The target is a DUF2564 family protein from Bacillaceae.

Target sequence: MYVLTNEENEVYTGYNDIQDLNMSIQSAQKIVGRATMSMDEEQLEGATQAVSEARSKLVDANANSTGFDNEFLQQSEKLLSQCEEQLNEAKQ

Starting nanobody, numbered sequentially like the target: EVQLQASGGGLVQAGGSLRLSCAASRSISSFLDLGWYRQAPGKQRELVASISRGGFTWYPDSVKGRFAISRDNAENTVYLQMNSLKPEDTAVYYCNTTDSNLRRFWGQGTQVTVSS

The predicted pose of the binder on its target:
Amino acid sequence: MYVLTNEENEVYTGYNDIQDLNMSIQSAQKIVGRATMSMDEEQLEGATQAVSEARSKLVDANANSTGFDNEFLQQSEKLLSQCEEQLNEAKQ
Amino acid sequence: EVQLQASGGGLVQAGGSLRLSCAASRSISSFLDLGWYRQAPGKQRELVASISRGGFTWYPDSVKGRFAISRDNAENTVYLQMNSLKPEDTAVYYCNTTDSNLRRFWGQGTQVTVSS
Repeated sequence: MYVLTNEENEVYTGYNDIQDLNMSIQSAQKIVGRATMSMDEEQLEGATQAVSEARSKLVDANANSTGFDNEFLQQSEKLLSQCEEQLNEAKQ
Repeated sequence: EVQLQASGGGLVQAGGSLRLSCAASRSISSFLDLGWYRQAPGKQRELVASISRGGFTWYPDSVKGRFAISRDNAENTVYLQMNSLKPEDTAVYYCNTTDSNLRRFWGQGTQVTVSS
């Protein structure tokens, strides 16, 4: 059984899931950037939540992948790991 | 080349607790993420907890505040503490990980049954 979308009816990693992950990573990058510039505790907590949410989407993308999208997933991992490192360093 | 062994399931009354374990055959310190999924008959598999190498955890609203994921790198084991269990939590629970080369490994499932 497969699930169709409204758009291109994709069977390999859904197009909307890829865009959702990209947007979540971009949002996390911006929020982390602001939080690490300000060092404000509330902004750092907001950045932690944004990174955690993006991470959950990448976890699902990895678990459901058939391997066709490994280049995209590798790039996503690199970007998100950089956010995690920056945020963890700021909290030290 | 990595084996994951999930255990700790069983039959429990509503309101009870269980702790699931996922033991890896080699070091988990370098894995990108570790996650717990569940699947009830006729339903899609859903992520119920994840922890990244950087220590970032996530839970869906359906289990937030009741489930807690943790890892013990010295024992190569990931835990899922499940509290305040409900009949809706009845499912087969699986652990999953992705290594730094994007190789994906799944454990065998462990059955959790919550009776009312």

Every structure and binding effect described here is a computational prediction, not a measurement.

Q: How does D33Y change the binder's predicted affinity for the target?

A: It probably lowers it sharply. The binder's D33, in CDR1, rests against target V59, and with tyrosine there the complex cannot be modelled with confidence. A ring might seem a good partner for valine, but the space may be too tight for one. The starting sequence remains the working design.

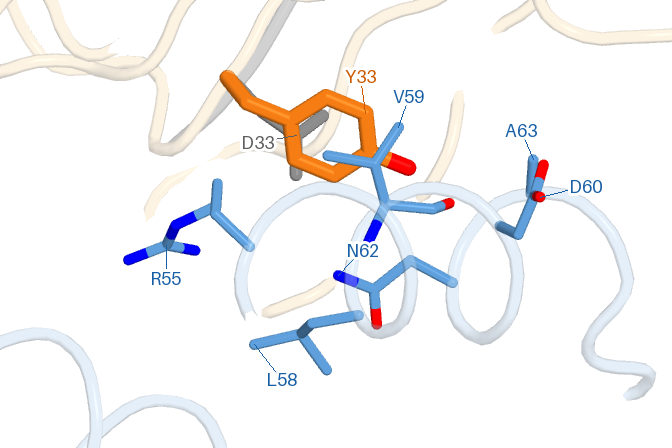
D33Y overlaid on the earlier pose near target R55, V59 and D60, with the old side chain gray, the new one orange and target residues blue. Each close-up shows one of several predicted models, with close polar atoms joined by dashes; only those that persist from model to model count as bonds in the text.

Q: Is the S52P + F56P + N96Q variant predicted to enhance binding?

A: No, predicted binding falls steeply. In CDR2, the binder's S52 lies against target R55 and hydrogen-bonds to E84, while its F56 sits among target T48, V51, E84, L87 and N88. Its N96, in CDR3, only grazes target A63. The variant has no reliable pose. Prolines remove the hydroxyl and the aromatic ring and may distort the loop, though no single replacement can be blamed.

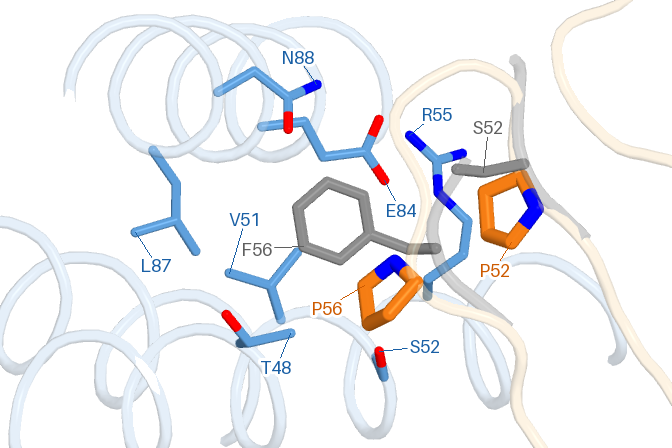
S52P and F56P overlaid on the earlier pose, near target V51, R55, E84 and L87.

Q: Does D33Y + N96D + L102M weaken the modelled interaction?

A: Yes, greatly, and no dependable pose emerges. The CDR3 residue L102 normally meets target N70, L73 and Q74. Since D33Y is very damaging alone, this design says little about the other replacements.

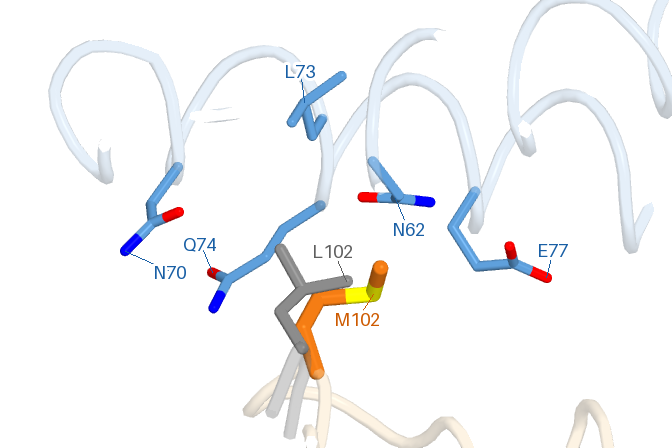
L102M with target N70, L73, Q74 and E77.

Q: Rate F56W for predicted binding: helps, hurts, or neutral?

A: It hurts badly. Tryptophan keeps most of phenylalanine's partners, exchanging target N88 for target S52. However, hydrogen bonds disappear along CDR2: from binder S52 to target E84, from the binder's G54 backbone to target N88, and from its T57 backbone to target S52. The larger ring probably pushes the loop out of position.

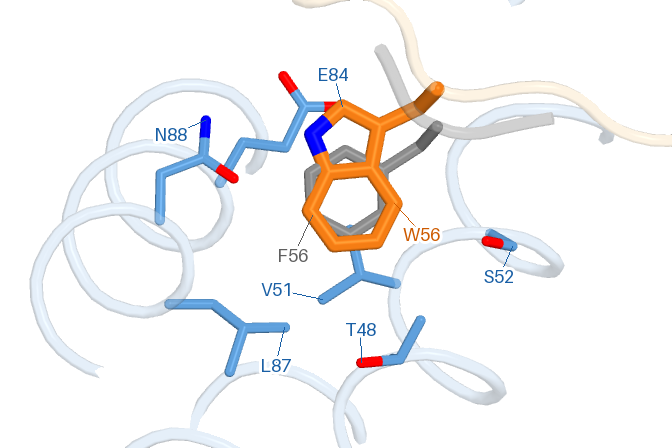
F56W with target T48, V51, S52, E84, L87 and N88.

Q: Where is the F56R variant predicted to land relative to the working design?

A: Far below it, with no trustworthy pose. Target E84 might seem to invite a positive charge, but a flexible, charged arginine is probably a poor substitute for a flat ring against target V51 and L87.

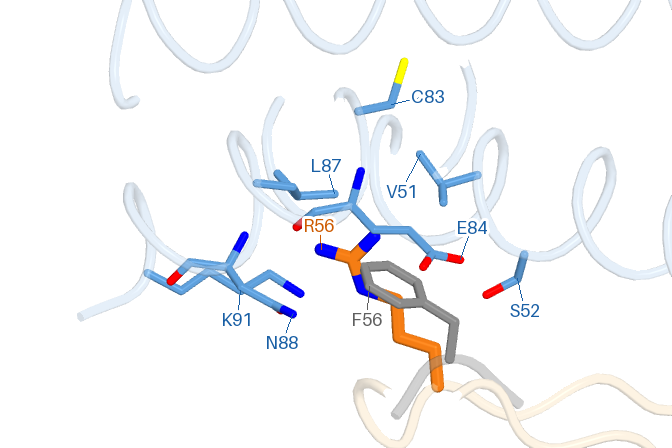
F56R overlaid on the earlier pose, near target V51, E84, L87 and N88.

Q: How does G54H change predicted affinity?

A: It probably raises it. Glycine at this CDR2 position offers only a backbone hydrogen bond to target N88. Histidine keeps that bond, lies against target S81, E84 and E85, and hydrogen-bonds to both glutamates. A polar ring that can donate hydrogen bonds appears well suited to this acidic patch. G54H joins the working design.

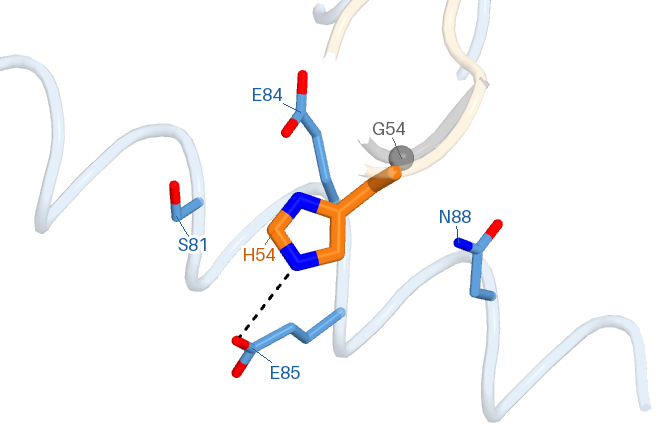
G54H with target S81, E84, E85 and N88.

Q: Is the L32V + T57I + T98A variant expected to enhance binding?

A: Yes, predicted binding improves. The binder's V32 still touches target E77, and I57 keeps the backbone bond to target S52. In CDR3, A98 only brushes target N62, where threonine sat snugly.

The surrounding contacts shift. Framework Y37 gains contact with target V59, framework R45 bonds to the backbone of target A63, and the binder's N101 backbone bonds to target Q74. Meanwhile, binder S50 leaves target V59, L102 leaves target N70, and R104 loses its bond to the backbone of target N62. Smaller side chains at 32 and 98 may let the binder settle differently, but the credit cannot be divided. All three replacements enter the working design.

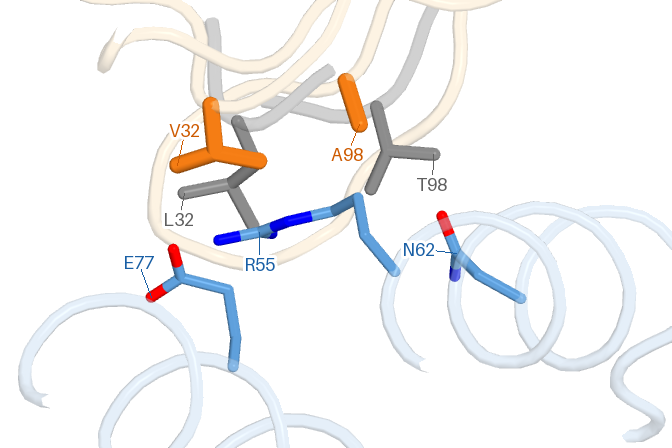
L32V and T98A with target R55, N62 and E77.

Q: Does S52Y weaken the predicted interaction?

A: Yes, severely, leaving no convincing pose. The binder's serine fits against target R55 while bonding to E84. Tyrosine also has a hydroxyl, but carries it on a long, bulky side chain that probably cannot fit there.

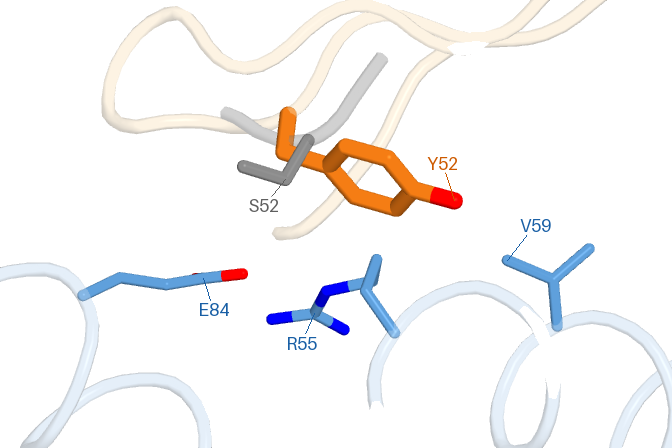
S52Y with target R55, V59 and E84.

Q: In the predictions, does S52N help, hurt, or make no difference?

A: It hurts considerably. Asparagine preserves the bond to target E84 but loses the contact with R55. The binder's H54 trades its bonds to target E84 and E85 for one to S81, and its Y37 leaves target V59, although R104 gains contact with target N62. Even a modest increase in size at 52 seems to disturb the neighbouring histidine.

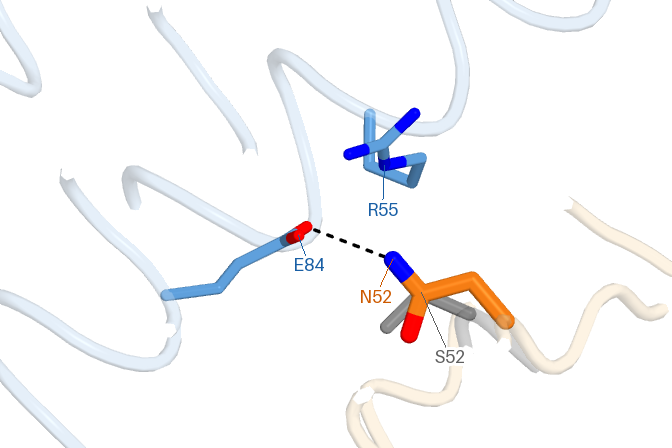
S52N with target R55 and E84.

Q: Where does S52I + F56K + R104N land in predicted binding, relative to the working design?

A: Far below it, and its placement on the target is uncertain. The binder loses the hydroxyl at 52, the ring at 56, and the CDR3 arginine that bonds to target N62 and rests on A63. The first two positions have already proved sensitive, so the effect of R104N is unknown.

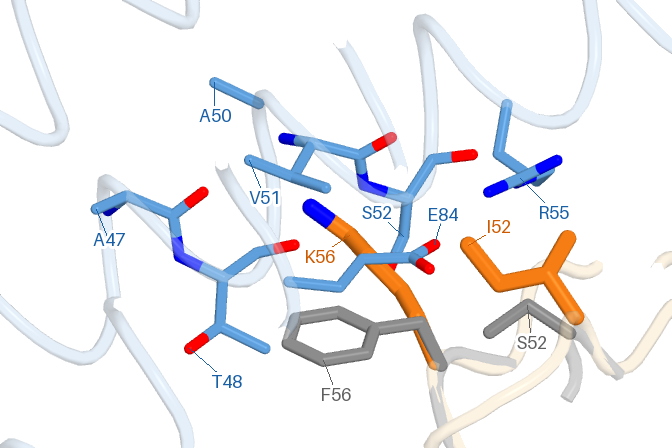
S52I and F56K overlaid on the earlier pose, near target T48, V51, R55 and E84.

Q: How does S52W + R53S + R104M change the expected affinity?

A: It probably lowers it a great deal, and no pose is credible. The binder's R53 has only a glancing contact with target S81, while methionine at 104 cannot reproduce arginine's hydrogen bonding. Crowding by tryptophan at 52 would agree with the tyrosine result, but this design does not isolate it.

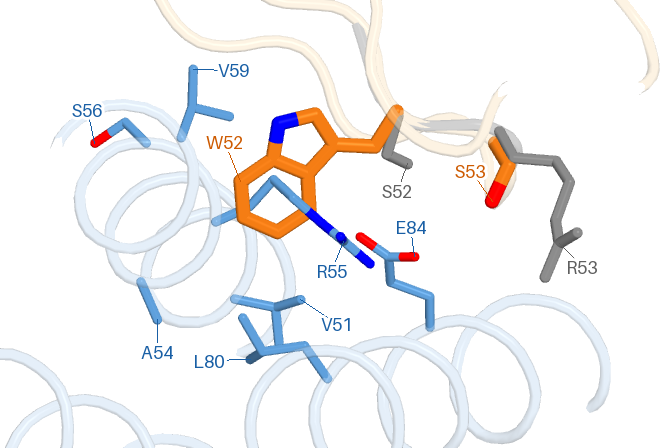
S52W and R53S overlaid on the earlier pose, near target R55, V59 and E84.

Q: Is the I57T + N101S + L102M variant predicted to enhance binding?

A: No, predicted binding is about the same. The binder's T57 keeps the backbone bond to target S52, and S101 moves its backbone bond from target Q74 to N70. M102 retains leucine's contacts with target L73, Q74 and E77 and its backbone bond to N62, while also leaning on L58 and N62. Binder R104 gains contact with target N62 too. The added contacts bring no clear benefit, and the working design is unchanged.

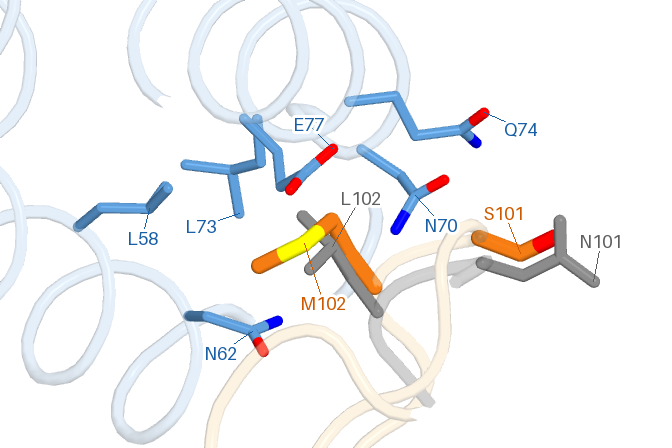
N101S and L102M with target L58, N62, N70, L73, Q74 and E77.

Q: Does V32T + H54R + R104F weaken the computed interaction?

A: Yes, drastically, and the binder has no well-defined placement. These replacements alter the contact with target E77, remove the histidine from target E84 and E85, and take away the side chain that bonds to target N62. Arginine at 54 complements the glutamates in charge, but that is not enough in this combination.

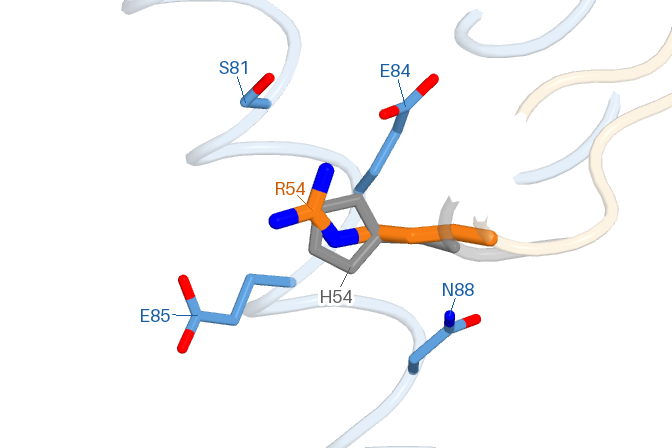
H54R with target S81, E84, E85 and N88.

Q: Rate V32T alone for predicted binding: helps, hurts, or neutral?

A: Roughly neutral. Threonine resembles valine in shape and still touches target E77, while binder R104 gains contact with target N62. This suggests that the previous design suffers from H54R, R104F or both. The working design keeps valine.

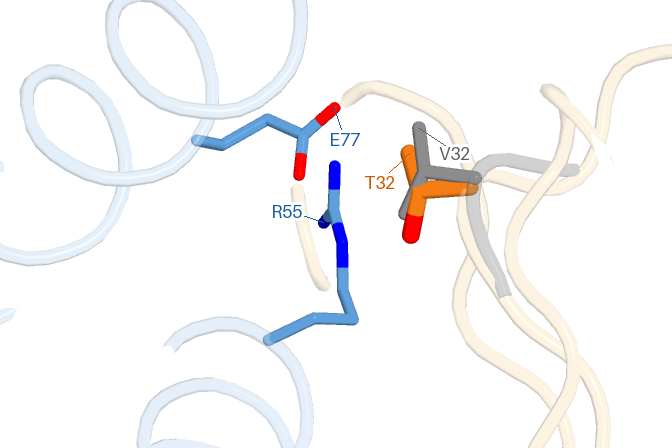
V32T with target R55 and E77.

Q: Where is the I57T + N101L + R104G variant expected to land relative to the working design?

A: Far below it, without a reliable pose. I57T is tolerated in an earlier combination, which points toward the CDR3 replacements. The binder's N101 binds target Q74 through its backbone, whereas glycine at 104 removes the whole side chain that meets target N62 and A63. That loss is a plausible cause, though N101L may contribute.

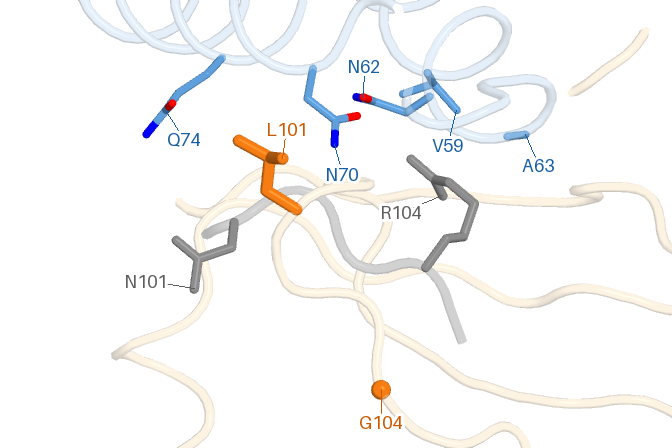
N101L and R104G with target N62, A63, N70 and Q74.

Q: How does W58F change predicted affinity?

A: It probably leaves it about unchanged. The binder's W58, in CDR2, covers target S52, E53 and S56, while phenylalanine touches only S56. The extra reach of tryptophan apparently matters little. The working design keeps W58.

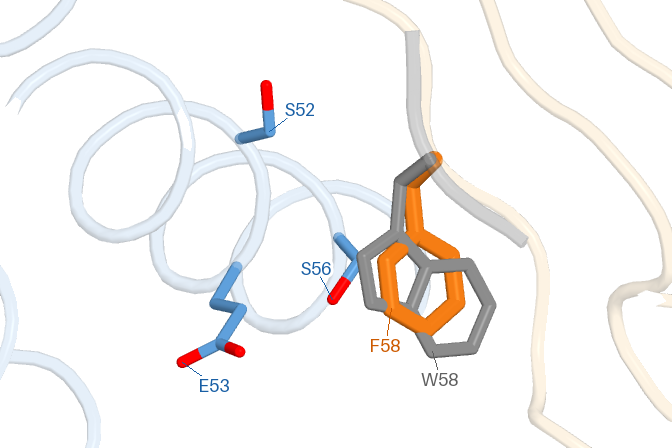
W58F with target S52, E53 and S56.

The best design overall carries L32V + G54H + T57I + T98A. It has a confidently modelled interface and is predicted to bind far better than the starting nanobody.

Final sequence: EVQLQASGGGLVQAGGSLRLSCAASRSISSFVDLGWYRQAPGKQRELVASISRHGFIWYPDSVKGRFAISRDNAENTVYLQMNSLKPEDTAVYYCNTADSNLRRFWGQGTQVTVSS

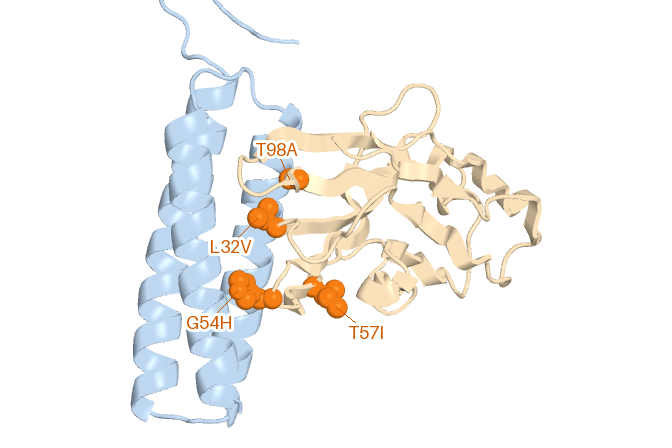
The whole final complex, with the target pale blue, the binder pale orange and side chains that differ from the start as orange spheres.

On this helical target, the predictions favor a closely fitted CDR2. They favor a small serine at binder position 52 between target R55 and E84, histidine at 54 against target E84 and E85, and phenylalanine at 56 on the patch around target V51 and L87. The rest of the interface rests on binder D33, Y37 and L47 around target V59, R45 near target A63 and N64, and a hydrophobic side chain at 102 against target L73 and Q74. Arginine at 104, bonding to target N62, also seems worth keeping, although it is never replaced alone.

The predictions allow valine or threonine at binder position 32, either tested aromatic ring at 58, and T57, S101 and M102 together. They argue against tyrosine at 33, larger side chains at 52, and tryptophan or arginine at 56. Added contacts look most promising where they leave the existing CDR2 hydrogen bonds intact.